The starting design is a nanobody against the transcriptional repressor LexA from Bacillota.

Target sequence: MYSNLYYKQVEILNFIKYSTNENGYSPSIREIAKGVNLNSSSTVFCHLKKLEKLGYIKRKPNQPRSIIVLD

Starting nanobody: QVQLQESGGGLVQAGGSLRLSCTTSGFISNAAIMSWFRQAPGEEREFVGAITRFGGKTYYADSVKGRFTISRDNAKNTFYLQMNSLKTEDTAVYYCAASILYRSDTSDEEEYDYWGQGTQVTVSS

The predicted pose of the binder on its target:
Amino acid sequence: MYSNLYYKQVEILNFIKYSTNENGYSPSIREIAKGVNLNSSSTVFCHLKKLEKLGYIKRKPNQPRSIIVLD
Amino acid sequence: QVQLQESGGGLVQAGGSLRLSCTTSGFISNAAIMSWFRQAPGEEREFVGAITRFGGKTYYADSVKGRFTISRDNAKNTFYLQMNSLKTEDTAVYYCAASILYRSDTSDEEEYDYWGQGTQVTVSS
């Protein structure tokens, strides 16, 4: 089912789902970085781009908290 | 290849205690939710409890609440079910299960992607 994802990408996807469920809105990139123990928002951004390309999420550029997890 | 392995089942007298273990490997070690289910002969599989990777939240079926405790040791990729004050009604095959993605309904067995083979727990009076 998720064989085309790396462990960190799965962790990021799960953090987004968990955080959105807890708060009622999607996390910022900085919150994702903290939640998955990455020091760099640019590293998170690279993973988000890959997740979007693979069809797991949708986001709007330059809009914070715009990440939607797709089915 | 086996990626979820239960252990620790056996025969125990009512009122006793038993600890089950579930060891994960590979991709499954990144699962968002780990759970225990059980199935008695002739019954449907029922939810026992679960733990989330983020937040460490635990959930229990009403029938085991206060008697069973779920925990995990991330360093060992191991997930535990501590069963205390056992009753004959707890006799069942116990399965660990993993959901790779986070889901808000931890009790729905259809949400779990991977299942162990099961370990028998028998509680005698």
């Amino acid at each position: 089912m998720y064989s085309n994802l790396y462990y960190k990408q799965v962790e990021i996807l799960n953090f987004i789902k968990y955080s959105t469920n807890e708060n009622g809105y999607s996390p910022s990139i900085r919150e994702i970085a903290k939640g998955v123990n990455l020091n760099s928002s640019s590293t998170v951004f690279c993973h988000l781009k890959k997740l979007e390309k693979l069809g797991y999420i949708k986001r709007k550029p330059n809009q914070p908290r715009s990440i939607i997890v797709l089915d | 290849q086996v990626q979820l392995q239960e252990s620790g089942g056996g025969l125990v007298q009512a009122g006793g205690s038993l600890r089950l273990s579930c060891t994960t490997s590979g991709f499954i070690s990144n699962a968002a939710i780990m759970s225990w289910f059980r199935q008695a002969p002739g019954e449907e599989r029922e939810f026992v409890g679960a733990i989330t990777r983020f937040g460490g939240k635990t959930y229990y079926a009403d029938s085991v609440k206060g008697r069973f405790t779920i925990s995990r040791d991330n360093a060992k990729n191991t997930f535990y079910l501590q069963m205390n004050s056992l009753k004959t009604e707890d006799t069942a095959v116990y399965y660990c299960a993993a959901s790779i993605l986070y889901r808000s309904d931890t009790s729905d067995e259809e949400e779990y992607d991977y299942w162990g083979q099961g370990t028998q727990v028998t509680v005698s009076s």

Residues are numbered sequentially along each chain, not by an antibody scheme. Structures and changes in binding alike come from a computational model that judges predicted interfaces, not from measurement.

The nanobody lies along a helical stretch of LexA. In CDR1, F27 rests against target Y2, Y7 and V10, and N30 hydrogen-bonds to the backbone of that Y7. In CDR2, F54 covers target E11, N14, F15 and Y18. In CDR3, I100 and L101 meet target Y2, the backbones of I100 and Y102 hydrogen-bond to target N14, and the Y102 ring lies against target K17, Y18 and N21.

## Variant 1

With F54V and L101H, the nanobody is far less likely to bind, by the model. No reliable pose emerges. Valine probably cannot cover the patch around target F15 and Y18, while histidine puts a polar ring where leucine met target Y2 and L13. Either could be responsible.

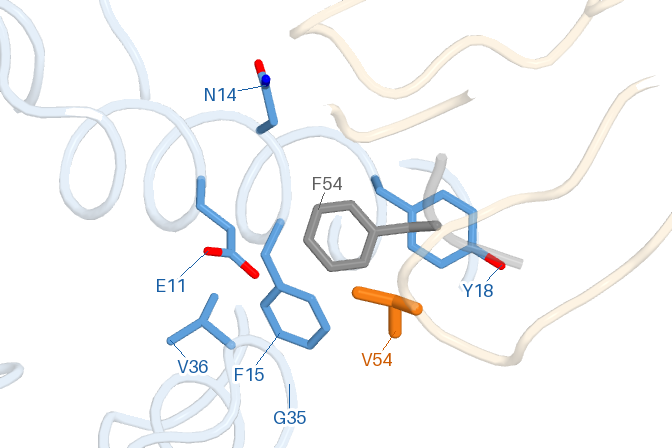
F54V, with the old side chain in gray, the new one in orange, and target E11, N14, F15, Y18, G35 and V36 in blue. These views use one predicted model apiece and draw its polar contacts as dashes; the text counts only contacts that most of the models share.

## Variant 2

F54S with Y102R makes predicted binding far less likely, and the model cannot place the nanobody with confidence. Both rings that flanked target Y18 are gone, and the arginine may also be repelled by target K17.

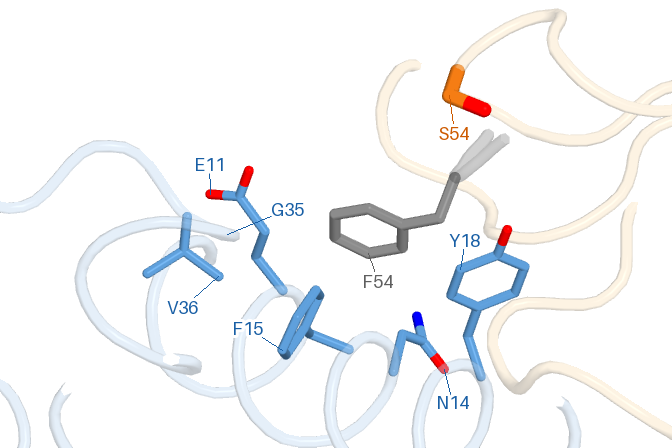
F54S laid onto the parent's pose, beside target E11, N14, F15, Y18, G35 and V36.

## Variant 3

N30I and S104M leave the modelled chance of binding about the same. I30 gives up the hydrogen bond to the target Y7 backbone and leans on target Y7 and V10. M104 settles against target N21, which serine only grazed, while F54 loses target E11. The gains and losses may cancel.

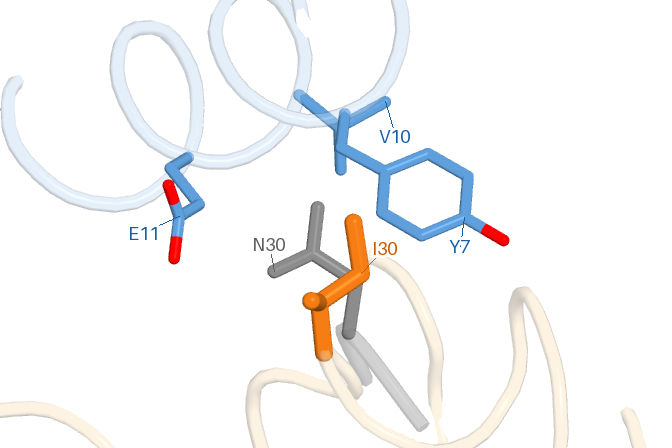
N30I with target Y7, V10 and E11.

## Variant 4

Carrying F54Y, I100M and D113N, this variant is far less likely to bind in the model. Its pose is uncertain. The hydroxyl added at 54 may fit poorly near target F15 and Y18, or methionine may sit less well on target Y2. D113 had only brushed target M1 and Y2.

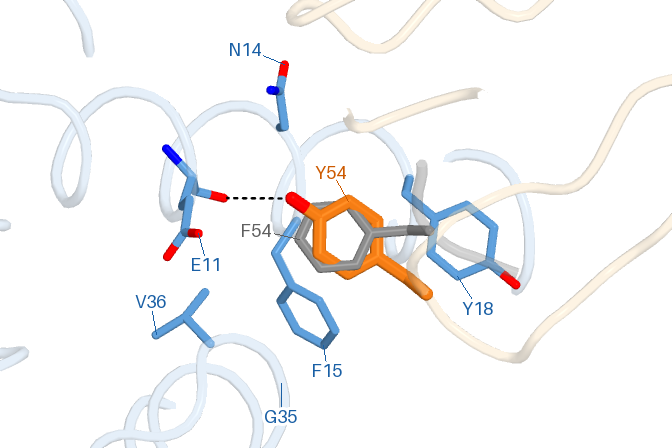
F54Y with target E11, N14, F15, Y18, G35 and V36.

## Variant 5

N30H, Y102F and E110S give a design that the model finds about as likely to bind as the parent. H30 touches target Y7 without asparagine's hydrogen bond. F102 loses the hydrogen bond to target N21 but keeps the ring contacts and the backbone bond to target N14, which may suffice here. Position 110 stays off the target.

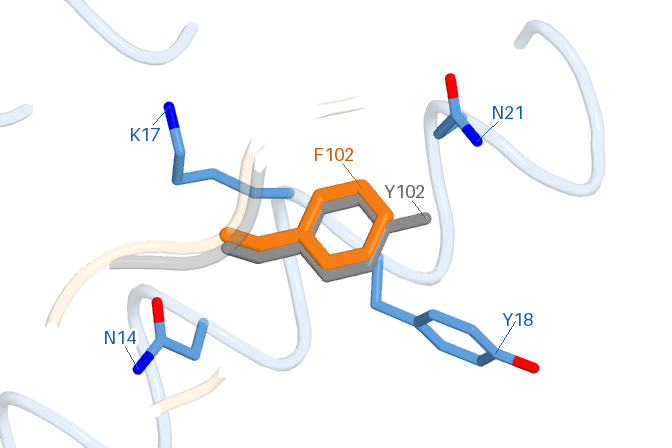
Y102F with target N14, K17, Y18 and N21.

## Variant 6

After S29F, N30H and E111K, binding is computed to be far less likely. There is no dependable pose, and neither S29 nor E111 had a steady target contact, so the contacts do not explain the drop. Since variant 5 tolerates H30, suspicion falls on the other mutations or the combination.

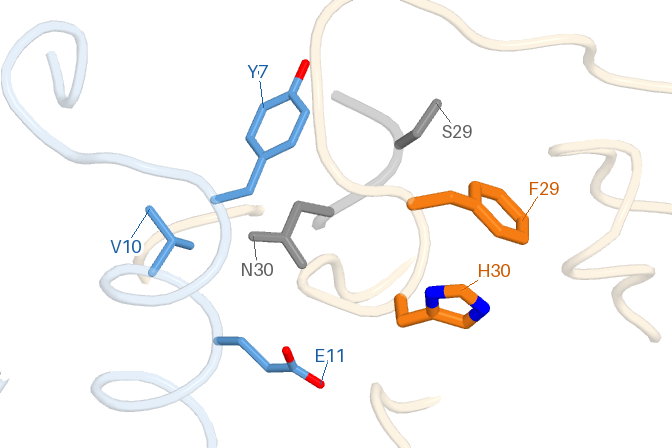
N30H and S29F laid onto the parent's pose, beside target Y7, V10 and E11.

## Variant 7

F27N, F54Y and R103H make the nanobody less likely to bind, by the model, and leave its placement unresolved. Asparagine is small and polar, probably a poor substitute for the ring among target Y2, Y7 and V10. F54Y may contribute too, whereas R103 had hardly reached target Y2.

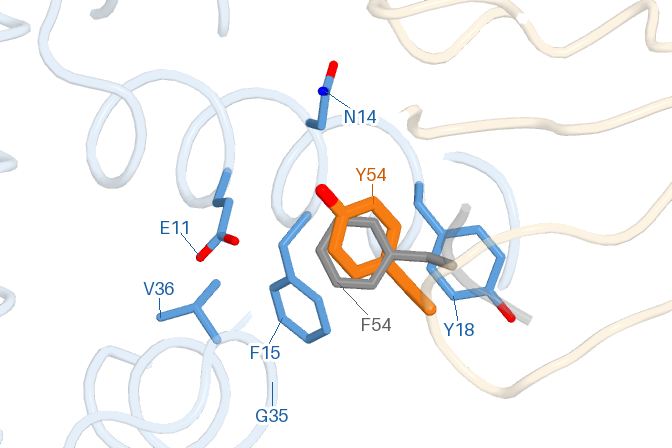
F54Y beside target E11, N14, F15, Y18, G35 and V36.

## Variant 8

With F27S, F54K and Y102E, the model rates binding far less likely. It finds no convincing pose. Aromatic side chains in all three CDRs become polar or charged, which presumably strips away much of the surface that lay against LexA's own rings.

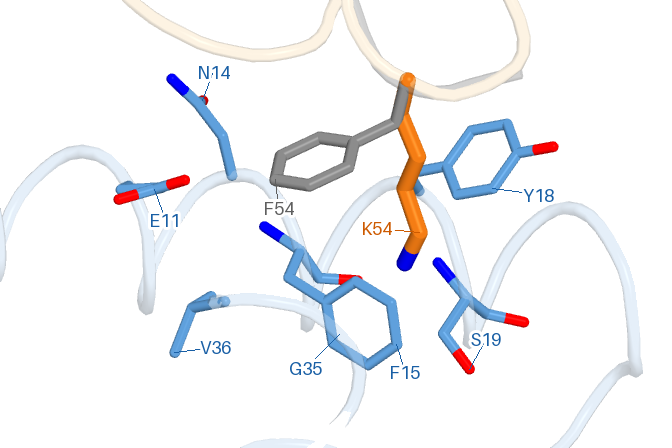
F54K laid onto the parent's pose, beside target E11, N14, F15, Y18, S19, G35 and V36.

## Variant 9

The CDR3 mutations L101Y, Y102L and R103M leave the design far less likely to bind in the prediction. No pose is trustworthy. Tyrosine at 101 may crowd target Y2 and L13, and leucine at 102 offers neither a flat ring for target K17 and Y18 nor a hydroxyl for target N21.

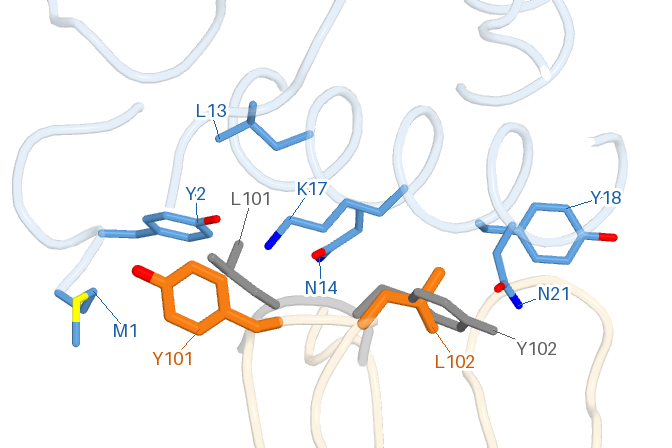
Y102L and L101Y with target M1, Y2, L13, N14, K17, Y18 and N21.

## Variant 10

I28A, N30H and M34T make the nanobody more likely to bind, by the model. H30 rests on target Y7 and now hydrogen-bonds to target E11, whose carboxylate suits a histidine donor, while F54 loses its contact with that glutamate. A28 and T34 have no steady target contact, but they may help CDR1 present H30, which lacks this bond in variant 5. All three mutations pass into the new parent.

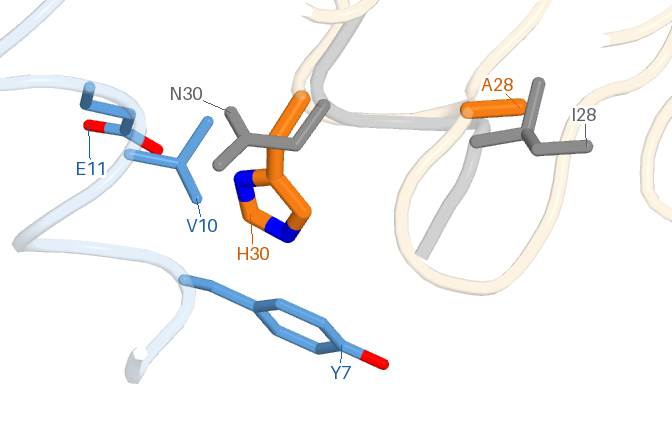
N30H and I28A with target Y7, V10 and E11.

## Variant 11

Adding T52L and S99A makes predicted binding more likely. Threonine had no steady partner, whereas L52 reaches target Y18, giving that ring another nonpolar neighbor. A99 stays off the target. Binder R103 also ceases to sit near target K17, which may ease repulsion between positive charges. Both mutations are carried forward.

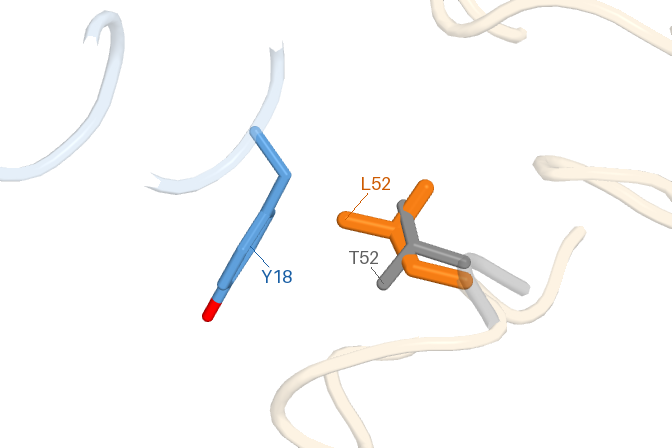
T52L with target Y18.

## Variant 12

With D105R and E110S, the design is more likely to bind, according to the model. Neither position holds a target contact before or after, so direct contacts give no explanation. Removing two acidic side chains and adding a basic one might alter the shape or electrostatics of CDR3. This variant becomes the parent.

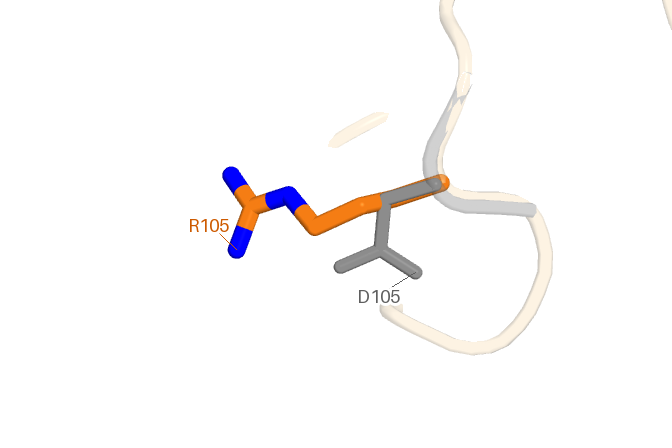
D105R, with no target residue close enough to be drawn.

## Variant 13

H30N and Y102F render binding far less likely in the model. N30 keeps target Y7 but lets go of target E11, F102 cannot hydrogen-bond to target N21, and F54 loses target V36. Variant 5 tolerates Y102F, which points toward position 30, although that was on a different parent.

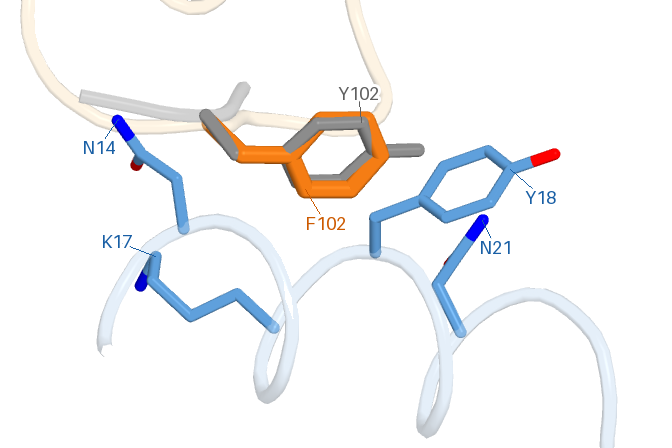
Y102F beside target N14, K17, Y18 and N21.

## Variant 14

The variant with F27W, I100Q and Y114V is predicted to be far less likely to bind. Each mutation removes a contact with target Y2: packing at 27 and 100, and a hydrogen bond at 114. W27 makes only a backbone hydrogen bond to target Y7, suggesting that the larger ring does not fit where phenylalanine did. H30 also parts from target E11.

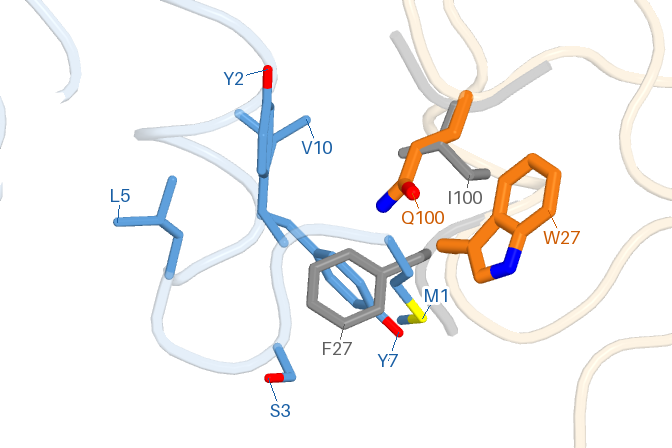
F27W and I100Q with target M1, Y2, S3, L5, Y7 and V10.

## Variant 15

Pairing H30N with D108S makes the nanobody far less likely to bind, by the model. Target E11 loses both its hydrogen bond from H30 and its salt bridge with binder R53, and F54 comes away from target V36. Position 108 has no steady contact either way. Taken with variant 13, this suggests that histidine matters in this parent.

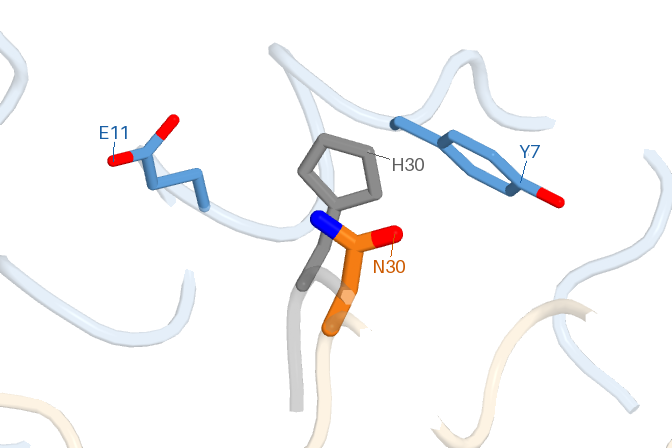
H30N with target Y7 and E11.

## Variant 16

G26W, F27N and R53K leave modelled binding far less likely. K53 preserves the salt bridge to target E11, but neither W26 nor N27 holds on to LexA, and H30 loses target E11. The missing F27 contacts with target Y2, S3, Y7 and V10 are a plausible main cause.

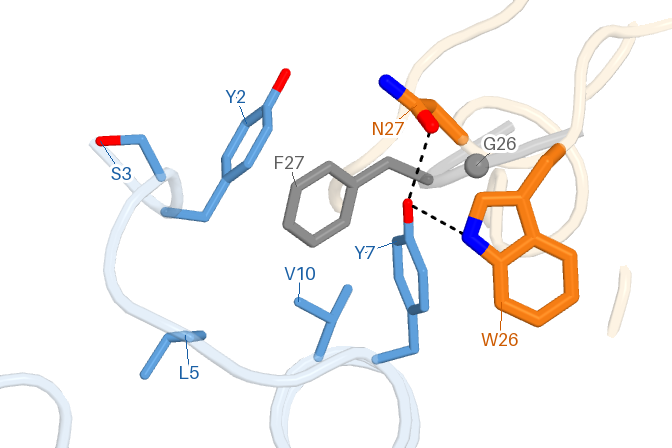
F27N and G26W with target Y2, S3, L5, Y7 and V10.

## Variant 17

With L52S and R105D, the computed chance of binding falls sharply. Serine no longer reaches target Y18, and position 105 remains out of contact. L101 gains target L13, but packing is lost between H30 and target E11 and between F54 and target V36. The lost leucine and the reversed charge cannot be separated as causes.

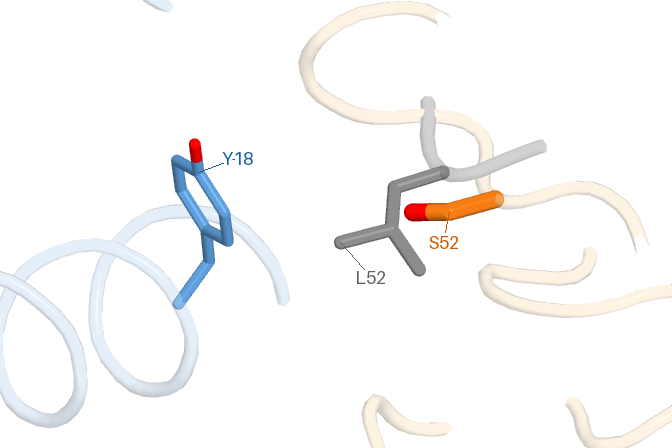
L52S with target Y18.

## Variant 18

H30Y, A32Y and Y102F produce a design that is less likely to bind, by the model. Y30 still touches target Y7 and E11 and gains a backbone hydrogen bond with target N14, but loses the bond to the glutamate. Y32 reaches target Y18, while F102 retains only target K17. The larger residue at 32 may be displacing CDR3 from the helix.

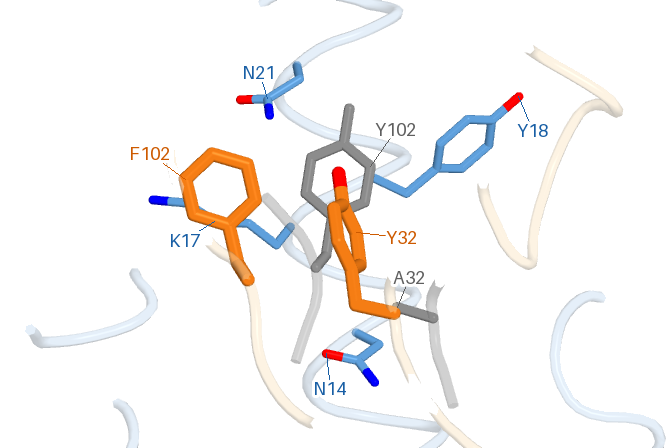
Y102F and A32Y with target N14, K17, Y18 and N21.

## Variant 19

Given G26W, G55Y and Y102W, the model finds binding far less likely. W26 gains packing against target Y7, Y55 meets target F15 and Y18, and W102 keeps tyrosine's neighbors without the hydrogen bond to target N21. Meanwhile F27 loses target S3 and V10, and H30 loses its bond to target E11. The extra bulk seems to disturb more than it adds.

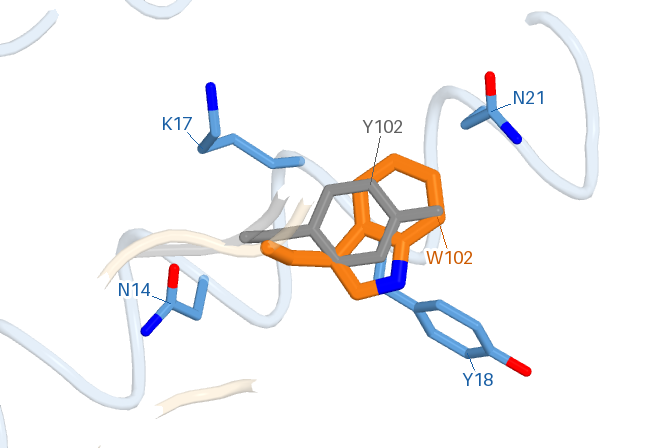
Y102W with target N14, K17, Y18 and N21.

## The resulting design

The best design is variant 12, which carries I28A, N30H, M34T, T52L, S99A, D105R and E110S. By the model it is far more likely to bind than the starting nanobody, and its interface is predicted with moderate confidence.

Final sequence: QVQLQESGGGLVQAGGSLRLSCTTSGFASHAAITSWFRQAPGEEREFVGAILRFGGKTYYADSVKGRFTISRDNAKNTFYLQMNSLKTEDTAVYYCAAAILYRSRTSDESEYDYWGQGTQVTVSS

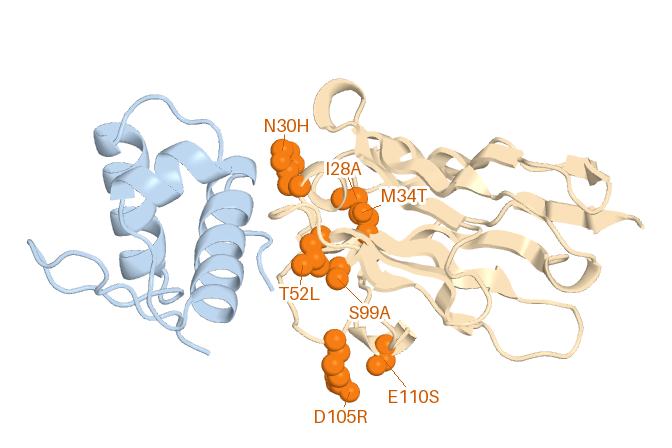
The final complex, with LexA in pale blue, the nanobody in pale orange and the side chains that differ from the start as orange spheres.

## What LexA wants from a binder

The predictions favor aromatic and nonpolar side chains at both ends of the site. At one end, binder F27 fits among target Y2, S3, Y7 and V10, while I100 and L101 lie against target Y2 and Y114 hydrogen-bonds to it. At the other, binder L52, F54 and Y102 surround target Y18, with F54 extending to target F15 and V36. Position 102 appears to need a ring, preferably tyrosine, which also bonds to target N21.

Between these patches, the model favors polar partners: histidine at 30 and a positive residue at 53 for target E11, and the backbone at 100 and 102 for target N14. A less acidic CDR3 may also help, for reasons the contacts do not show.

The predictions argue against replacing F27 or F54, even with another aromatic residue, against giving up the H30 bond to target E11, and against crowding positions 26, 32 and 55 with large rings. Every variant combines several mutations, so these preferences for single positions remain inferences.